The starting design was an antibody Fv that sat against a helical stretch of a DUF370 domain-containing protein from Jeotgalibacillus, with its long CDR-H3 loop making much of the contact.

The target sequence: MYVHIGEDAMVRMNDIVAIMDVQAADDSLIMEQFMKDNENGIVDLCQSACKSIVITDFKVYLSPLSSATLKKRAEKMSRPFGRK

The starting design: VH: EVQLVESGGGLVQPGGSLRLSCAASGFTFSEAYMNWVRQAPGKGLEWVGEIRTKTYSYTTHYAESVKGRFTISRDDSKNSLYLQMNSLKTEDTAVYYCARFRYLLAYIRGKKPKNDPWGQGTTVTVSS VL: DIVMTQTPLSLSVTPGQPASISCKSSQSLVSKINVNLLNWVLQKPGQSPQRLIYEASYRASGVPDRFSGSGSGTDFTLKISRVEAEDVGVYYCMQDYKLPTFGQGTKLEIK

The predicted pose of the binder on its target:
């Protein structure tokens, strides 16, 4: 099960540790320091403004999509839908 | 308001020891990496070292000039940062600042960062 | 250790005139996400240091827009378009690409 997180990038849902708004990182000393320490492992998917940060077991992604949008996509992909 | 207040500076002979303290307030101290920076008389700034948080097992890093002689520690229950200085040399004469550095990947945030909090400094003089 | 070299080490400027300070690093400060991890720090007389510029060109909150930073890789510049009396002090470049190191400082004075 994969979720599109921007720029045709797909991430396995089971690898997702956290999805958060970039504004939350701005207000968080923990996230500020984490992003700095992991800077070389960041994958930037943003053409202009980044809206969310997707933390996985392997990489940290900057996504142009909001955390709400990504959480909705992840929730939809993780539920059975249209079963006959 | 964020405040950092250093203390414990003084006069010490070469080979002696001194322990500096930094009292923090106005932010969640236990979540912050903390740094020591020094400035010798008439000279520029020199980073001394950092200590990380409990999540990172309080890992420390030091400038080569002080490695093996200085030890940074913290007490999160007292909002306090410490610098233990051993085997002091005349070159260690300086004003010592504690600081909490801000980090910004500007394109991620879209906002300008606030100023780093620094203390006012405490003076260490190492001389015979 | 990354060595940071500033020029000039001293500047004397007539109020209203521009000022320019150069900083060179012994190795590239560009991260894998194309960010230059170069900062400018000002220490005003009798005060603690304060960061003016993050990431080569981003002004910290409260810093007037007459301060601008530029450069990439190993060569960086801080410019003050019109120097004011309050701008006196010592300016340092500082890298945080690895463990932090500072340049020697540039003392700015008013003529």
């Amino acid at each position: 099960m994969y979720v599109h997180i921007g720029e045709d990038a797909m991430v396995r849902m089971n690898d997702i540790v956290a999805i958060m708004d970039v504004q939350a990182a701005d207000d968080s000393l923990i996230m500020e320091q984490f992003m700095k320490d992991n800077e070389n492992g960041i994958v930037d998917l943003c053409q202009s403004a980044c809206k969310s940060i997707v933390i996985t077991d392997f990489k940290v992604y900057l996504s142009p999509l909001s955390s709400a949008t990504l959480k909705k996509r992840a929730e939809k992909m993780s539920r059975p839908f249209g079963r006959k | 308001e964020v405040q950092l207040v250093e203390s414990g500076g003084g006069l010490v002979q070469p080979g002696g020891s001194l322990r500096l303290s930094c009292a923090a307030s106005g932010f969640t101290f236990s979540e912050a990496y903390m740094n020591w920076v020094r400035q010798a008389p008439g000279k520029g700034l020199e980073w001394v070292g950092e200590i990380r948080t409990k999540t990172y097992s309080y890992t420390t890093h030091y400038a080569e000039s002080v490695k093996g002689r200085f030890t940074i520690s913290r007490d999160d229950s007292k909002n306090s940062l410490y610098l233990q200085m051993n085997s002091l040399k005349t070159e260690d004469t300086a004003v010592y600042y504690c600081a909490r550095f801000r980090y910004l990947l500007a394109y991620i945030r879209g906002k300008k960062p606030k100023n780093d909090p620094w203390g006012q400094g405490t003076t260490v003089t190492v001389s015979s | 250790d990354i060595v940071m070299t500033q020029t000039p080490l001293s500047l004397s400027v007539t109020p209203g005139q521009p000022a320019s300070i150069s900083c060179k690093s012994s190795q590239s400060l560009v991260s894998k996400i194309n960010v230059n991890l170069l900062n400018w720090v000002l220490q005003k007389p009798g005060q603690s240091p304060q960061r003016l510029i993050y990431e080569a060109s981003y002004r910290a909150s409260g810093v007037p827009d007459r301060f601008s930073g530029s450069g990439s890789g190993t060569d960086f510049t801080l410019k003050i378009s019109r120097v004011e009396a309050e701008d006196v002090g010592v300016y340092y470049c500082m890298q945080d690409y690895k463990l932090p190191t500072f340049g020697q400082g540039t003392k700015l004075e008013i003529k």

The structures and binding effects here were all predicted by computation, and none was measured. Numbering runs sequentially along each chain; antibody residues are marked heavy or light, and unmarked residues belong to the target.

Heavy R52 formed a salt bridge with D37, heavy R102 with E32, and heavy R109 and heavy K111 with D26. CDR-H3 also covered the hydrophobic V22, M35 and L62, while the light chain reached K36, N40 and I42.

The first candidate combined heavy I108L and light L37Y. The isoleucine had rested on V22 and L62, and the light-chain leucine had only grazed K36 and E39. The predicted binding call was a large gain. Heavy L108 settled against I53, while light Y37 lay against K36 and E39 and hydrogen-bonded to E39. A longer, polar side chain plausibly suited that charged patch, though neither edit was tested alone. Both were carried forward into the template, the best design so far.

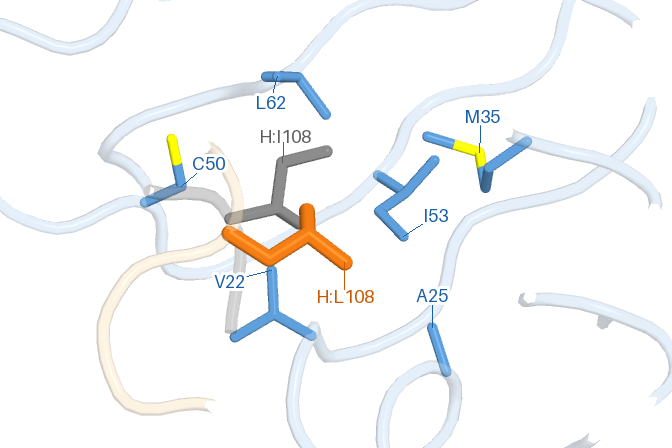
Heavy I108L is shown near V22, I53 and L62, with the old side chain gray, the new one orange and target residues blue. The close-ups each come from a single predicted structure, whose polar contacts are dashed; the text follows the consensus of the predictions, so the two can differ.

Next came heavy F101N, heavy Y103D and light Y37D. Heavy F101 had brushed E32, heavy Y103 had touched E32 and K36, and light Y37 had held K36 and E39. Introduced into the template, these edits produced a large predicted loss in binding. No reliable pose emerged, but the new aspartates may have been repelled by E32 and E39.

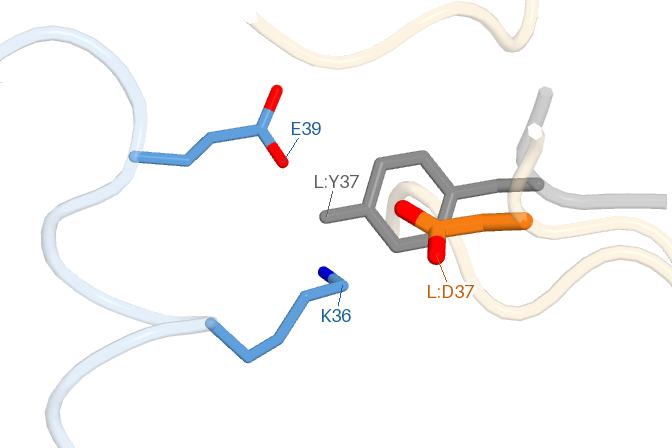
Light Y37D is laid onto the template's pose beside K36 and E39.

The third candidate paired heavy G110H with light D96T. The glycine had made no lasting contact, and the aspartate had shared a backbone hydrogen bond with K36. All told, this variant was predicted to bind more weakly. The backbone bond survived and heavy H110 reached D26, so the contacts did not explain the loss.

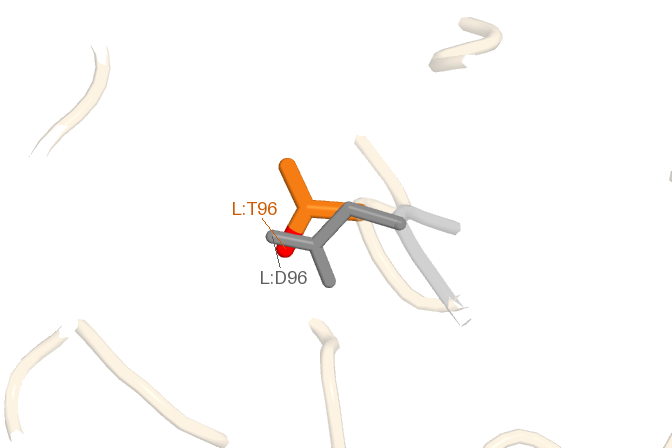
Light D96T is shown with no target residue near enough to draw.

Heavy Y33P, heavy Y103W and light Y37R then replaced tyrosines that had contacted, respectively, Q33 and D37, E32 and K36, and K36 and E39. When introduced into this binder, they impaired predicted binding. The tryptophan spread onto M35 and E39, and the arginine formed a salt bridge with E39. The proline, however, kept only packing against Q33, and the missing hydrogen bonds may have outweighed those additions.

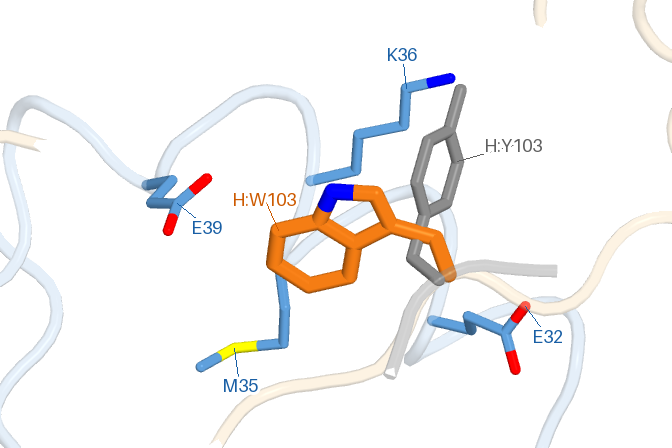
Heavy Y103W is shown with E32, M35, K36 and E39.

The fifth candidate carried heavy Y103P, heavy Y107L and heavy L108F. Heavy Y103 had made a backbone hydrogen bond with E32, heavy Y107 had covered M35 and L62, and heavy L108 had touched I53. The computed binding call was a large loss. The proline gave up that bond, the new leucine left M35, and the phenylalanine shifted to V22 and A25. Heavy K111 also lost its salt bridge with D26, suggesting that the loop had been reshaped.

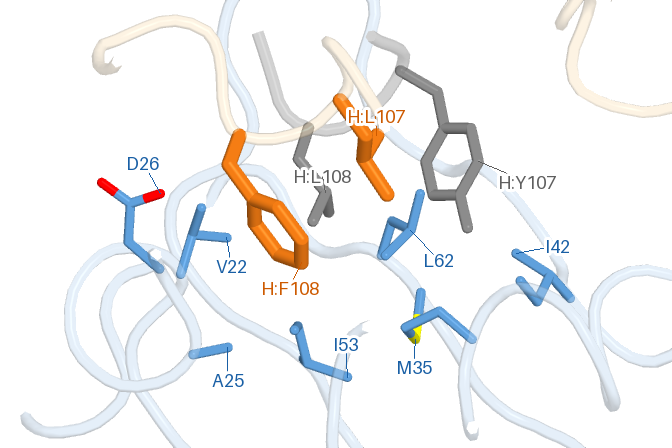
Heavy L108F and heavy Y107L are shown among V22, A25, M35, I53 and L62.

Then came heavy R102K, heavy Y107V and light Y97D. The arginine had paired with E32 and leaned on L29, heavy Y107 had covered M35 and L62, and light Y97 had shared a backbone hydrogen bond with K36. In the template, these edits produced a steep drop in predicted binding. The complex could not be placed confidently. Perhaps valine was too short for the hydrophobic patch, or lysine could not replace arginine's broad charged group.

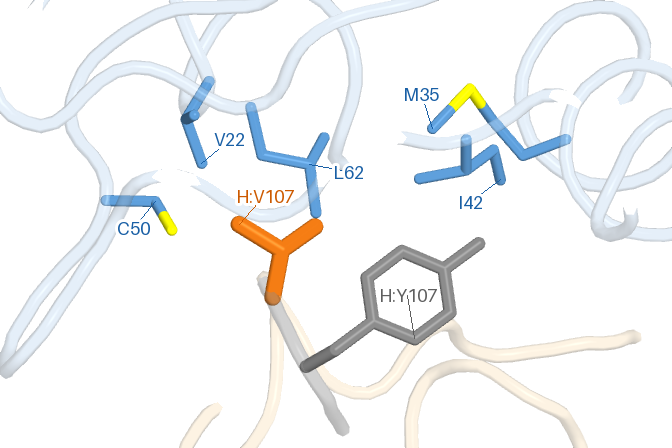
Heavy Y107V is shown near M35, I42 and L62.

The seventh candidate joined heavy R52K, at the salt bridge with D37, to light I33D, where isoleucine had rested on I42. Altogether, it was expected to bind far more weakly. There was no dependable pose, although a charge beside the nonpolar I42 seemed a likely cost.

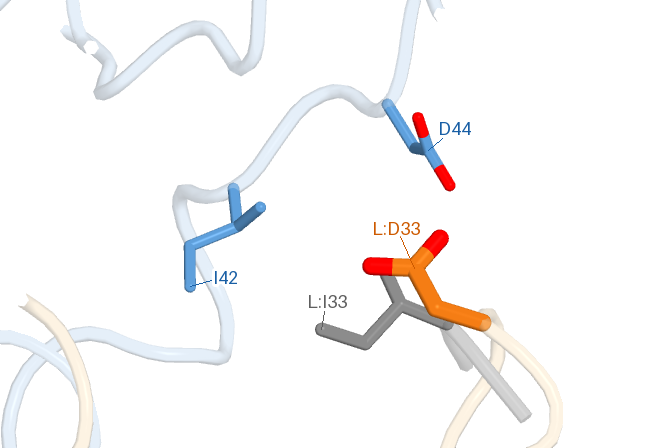
Light I33D is overlaid on the template's pose near I42 and D44.

Heavy E31K, heavy Y33P and heavy L108S followed. The glutamate had contacted I30 and Q33, the tyrosine Q33 and D37, and the leucine I53. When introduced, these edits severely impaired modelled binding. The lysine retained I30, the proline only skimmed L29 and Q33, and the serine hydrogen-bonded to D26. That bond probably could not repay the lost hydrophobic packing and CDR-H1 hydrogen bonds.

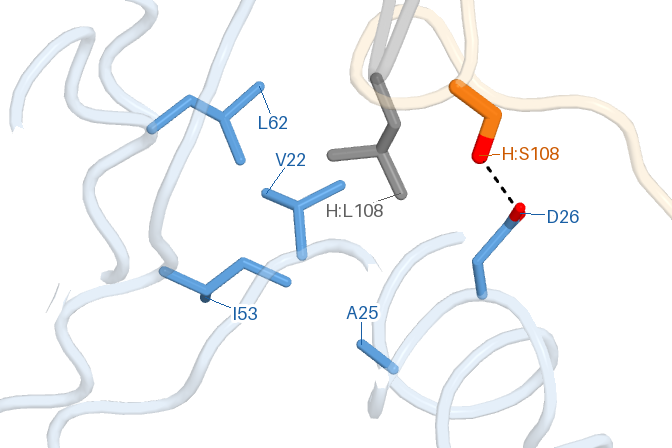
Heavy L108S is shown with V22, D26, I53 and L62.

The ninth candidate combined heavy Y33T and light K98R. The tyrosine had hydrogen-bonded with Q33 and D37, while the lysine had no stable partner on the target. The predicted binding call was a loss. The threonine bonded to Q33 but left D37, and the arginine found no steady contact either. Heavy L108 also slipped off I53, which may have contributed.

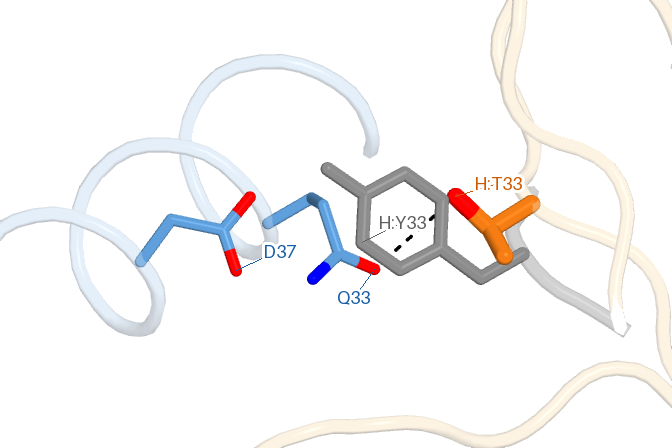
Heavy Y33T is shown beside Q33 and D37.

Heavy R102L and heavy R109Q replaced two arginines, the former engaged with L29 and E32, the latter just brushing C50. Introduced into the template, they produced a large loss in predicted binding. No trustworthy pose was found, but removing positive charge presumably weakened attraction to this acidic surface.

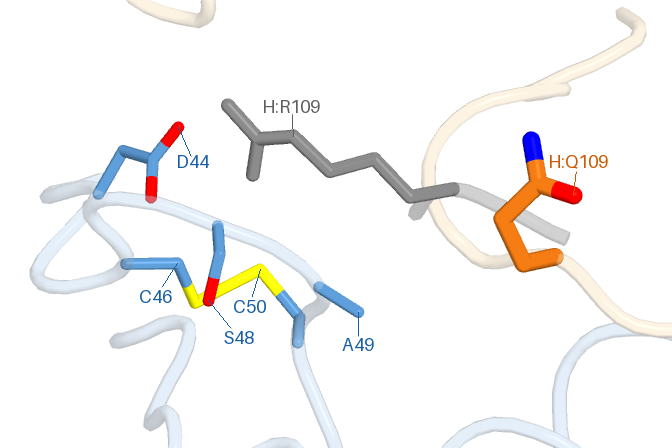
Heavy R109Q is shown near D44, C46 and C50.

The eleventh candidate, heavy Y103A with light Y37I, changed the tyrosines that together had spanned E32, K36 and E39. All told, it was predicted to bind much more weakly. Its placement was uncertain. The smaller side chains probably covered less of the helix, and isoleucine had no hydroxyl to offer E39.

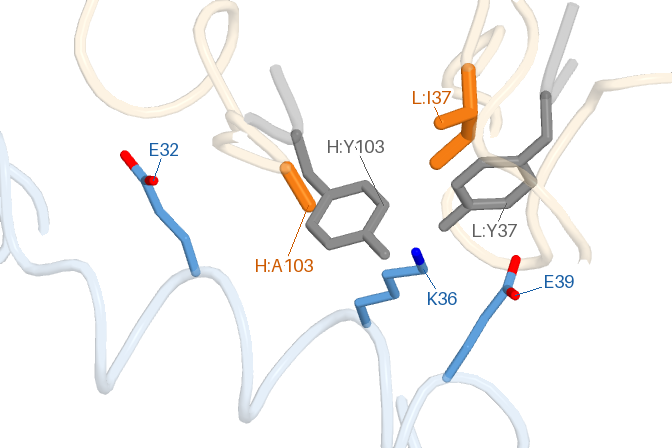
Heavy Y103A and light Y37I are shown with E32, K36 and E39.

Next were heavy Y107F, heavy K111R and light Y37M. Heavy Y107 had lain against M35 and L62, the lysine had paired with D26, and light Y37 had held K36 and E39. When placed in this binder, the edits sharply impaired predicted binding. No convincing pose resulted, so the removal of both tyrosine hydroxyls remained only a possible cause.

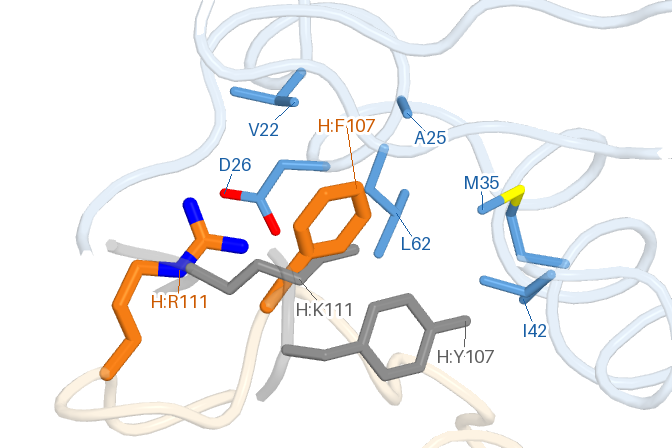
Heavy Y107F and heavy K111R are laid onto the template's pose near D26, M35, I42 and L62.

The thirteenth candidate paired heavy Y103H with heavy K111R, where the old residues had met E32 and K36, and D26, respectively. The computed binding call was a large loss. Yet the histidine kept the tyrosine's contacts, and the arginine bridged to both D26 and E32. The cost may have arisen in CDR-H1, which lost backbone hydrogen bonds with Q33 and packing against D37.

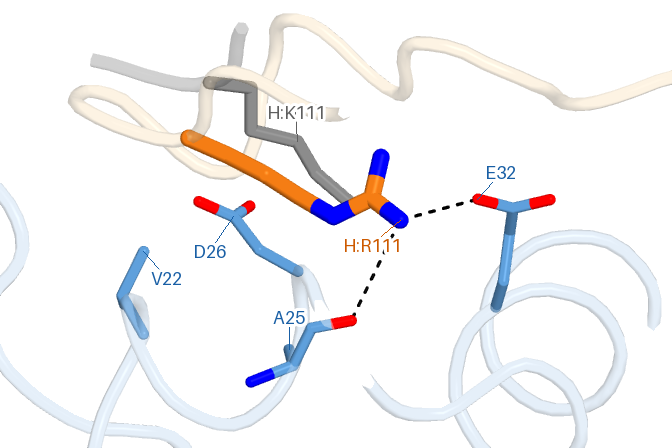
Heavy K111R is shown with V22, A25, D26 and E32.

Heavy Y33T, heavy G110H and heavy K111R were then combined. The tyrosine had held Q33 and D37, the glycine had no steady contact, and the lysine had paired with D26. Introduced into the template, they produced a gain in predicted binding. The threonine hydrogen-bonded to Q33, the histidine met Q23, and the arginine only grazed D26. Heavy R52 and heavy Y56 closed onto Q33, and heavy R109 bonded to the backbone of C46. Each edit had appeared in a losing candidate, so the benefit probably depended on their combination. All three entered the template.

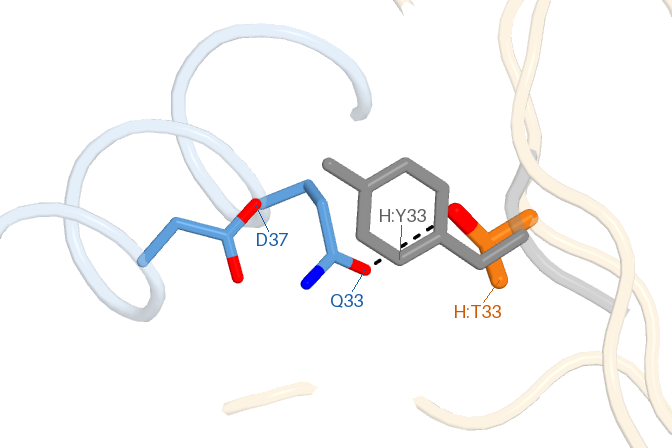
Heavy Y33T is shown with Q33 and D37.

The fifteenth candidate carried heavy E31Y, heavy H110G and light Y37R. The glutamate had touched I30, the histidine Q23, and the tyrosine K36 and E39. Altogether, this variant was expected to bind more weakly. Heavy Y31 added L29, the glycine let go of Q23, and the arginine formed a salt bridge with E39. The packing lost at Q23, K36 and E39 may have mattered more than the new contacts.

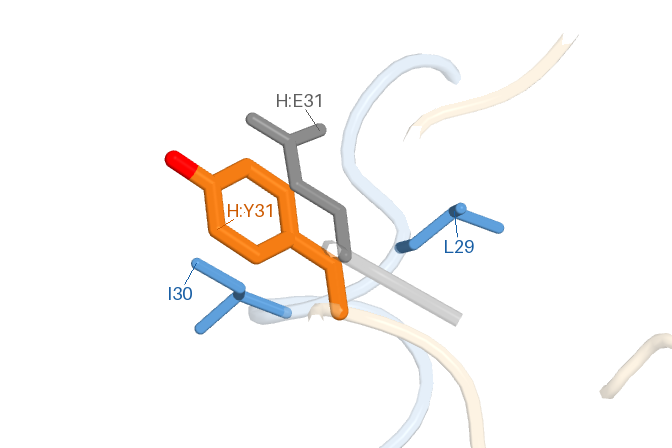
Heavy E31Y is shown beside L29 and I30.

The best design was therefore the fourteenth candidate, carrying heavy Y33T, heavy I108L, heavy G110H, heavy K111R and light L37Y. It was predicted to bind far better than the start, with moderate confidence in its modelled interface.

The final design: VH: EVQLVESGGGLVQPGGSLRLSCAASGFTFSEATMNWVRQAPGKGLEWVGEIRTKTYSYTTHYAESVKGRFTISRDDSKNSLYLQMNSLKTEDTAVYYCARFRYLLAYLRHRKPKNDPWGQGTTVTVSS VL: DIVMTQTPLSLSVTPGQPASISCKSSQSLVSKINVNYLNWVLQKPGQSPQRLIYEASYRASGVPDRFSGSGSGTDFTLKISRVEAEDVGVYYCMQDYKLPTFGQGTKLEIK

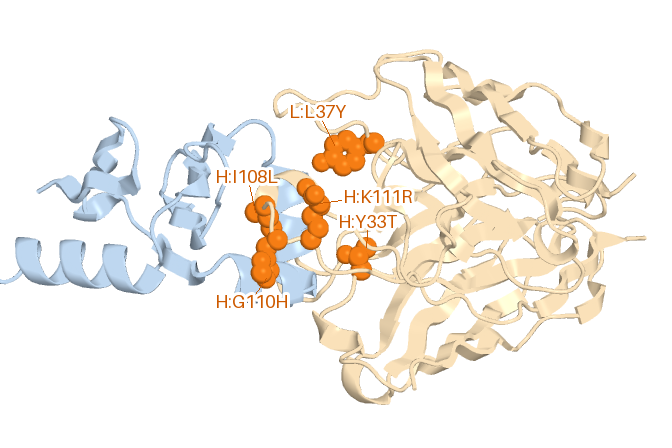
The whole final complex is shown with the target pale blue, the binder pale orange and side chains that differ from the start as orange spheres.

So what did this target want? Since edits always came in groups, the lessons for single positions remained inferences. The predictions favored tyrosines at heavy 103 and light 37, lying across E32, K36 and E39, with heavy Y107, heavy L108 and light I33 covering the hydrophobic patch of V22, M35, I42, I53 and L62. They favored arginines at heavy 52, heavy 102 and heavy 109, facing D37, E32 and D44. Threonine at heavy 33, histidine at heavy 110 and arginine at heavy 111 came out ahead only together. The predictions argued against prolines at heavy 33 or heavy 103, new aspartates facing acidic or hydrophobic residues, and shrinking the side chains that covered the helix and the hydrophobic patch.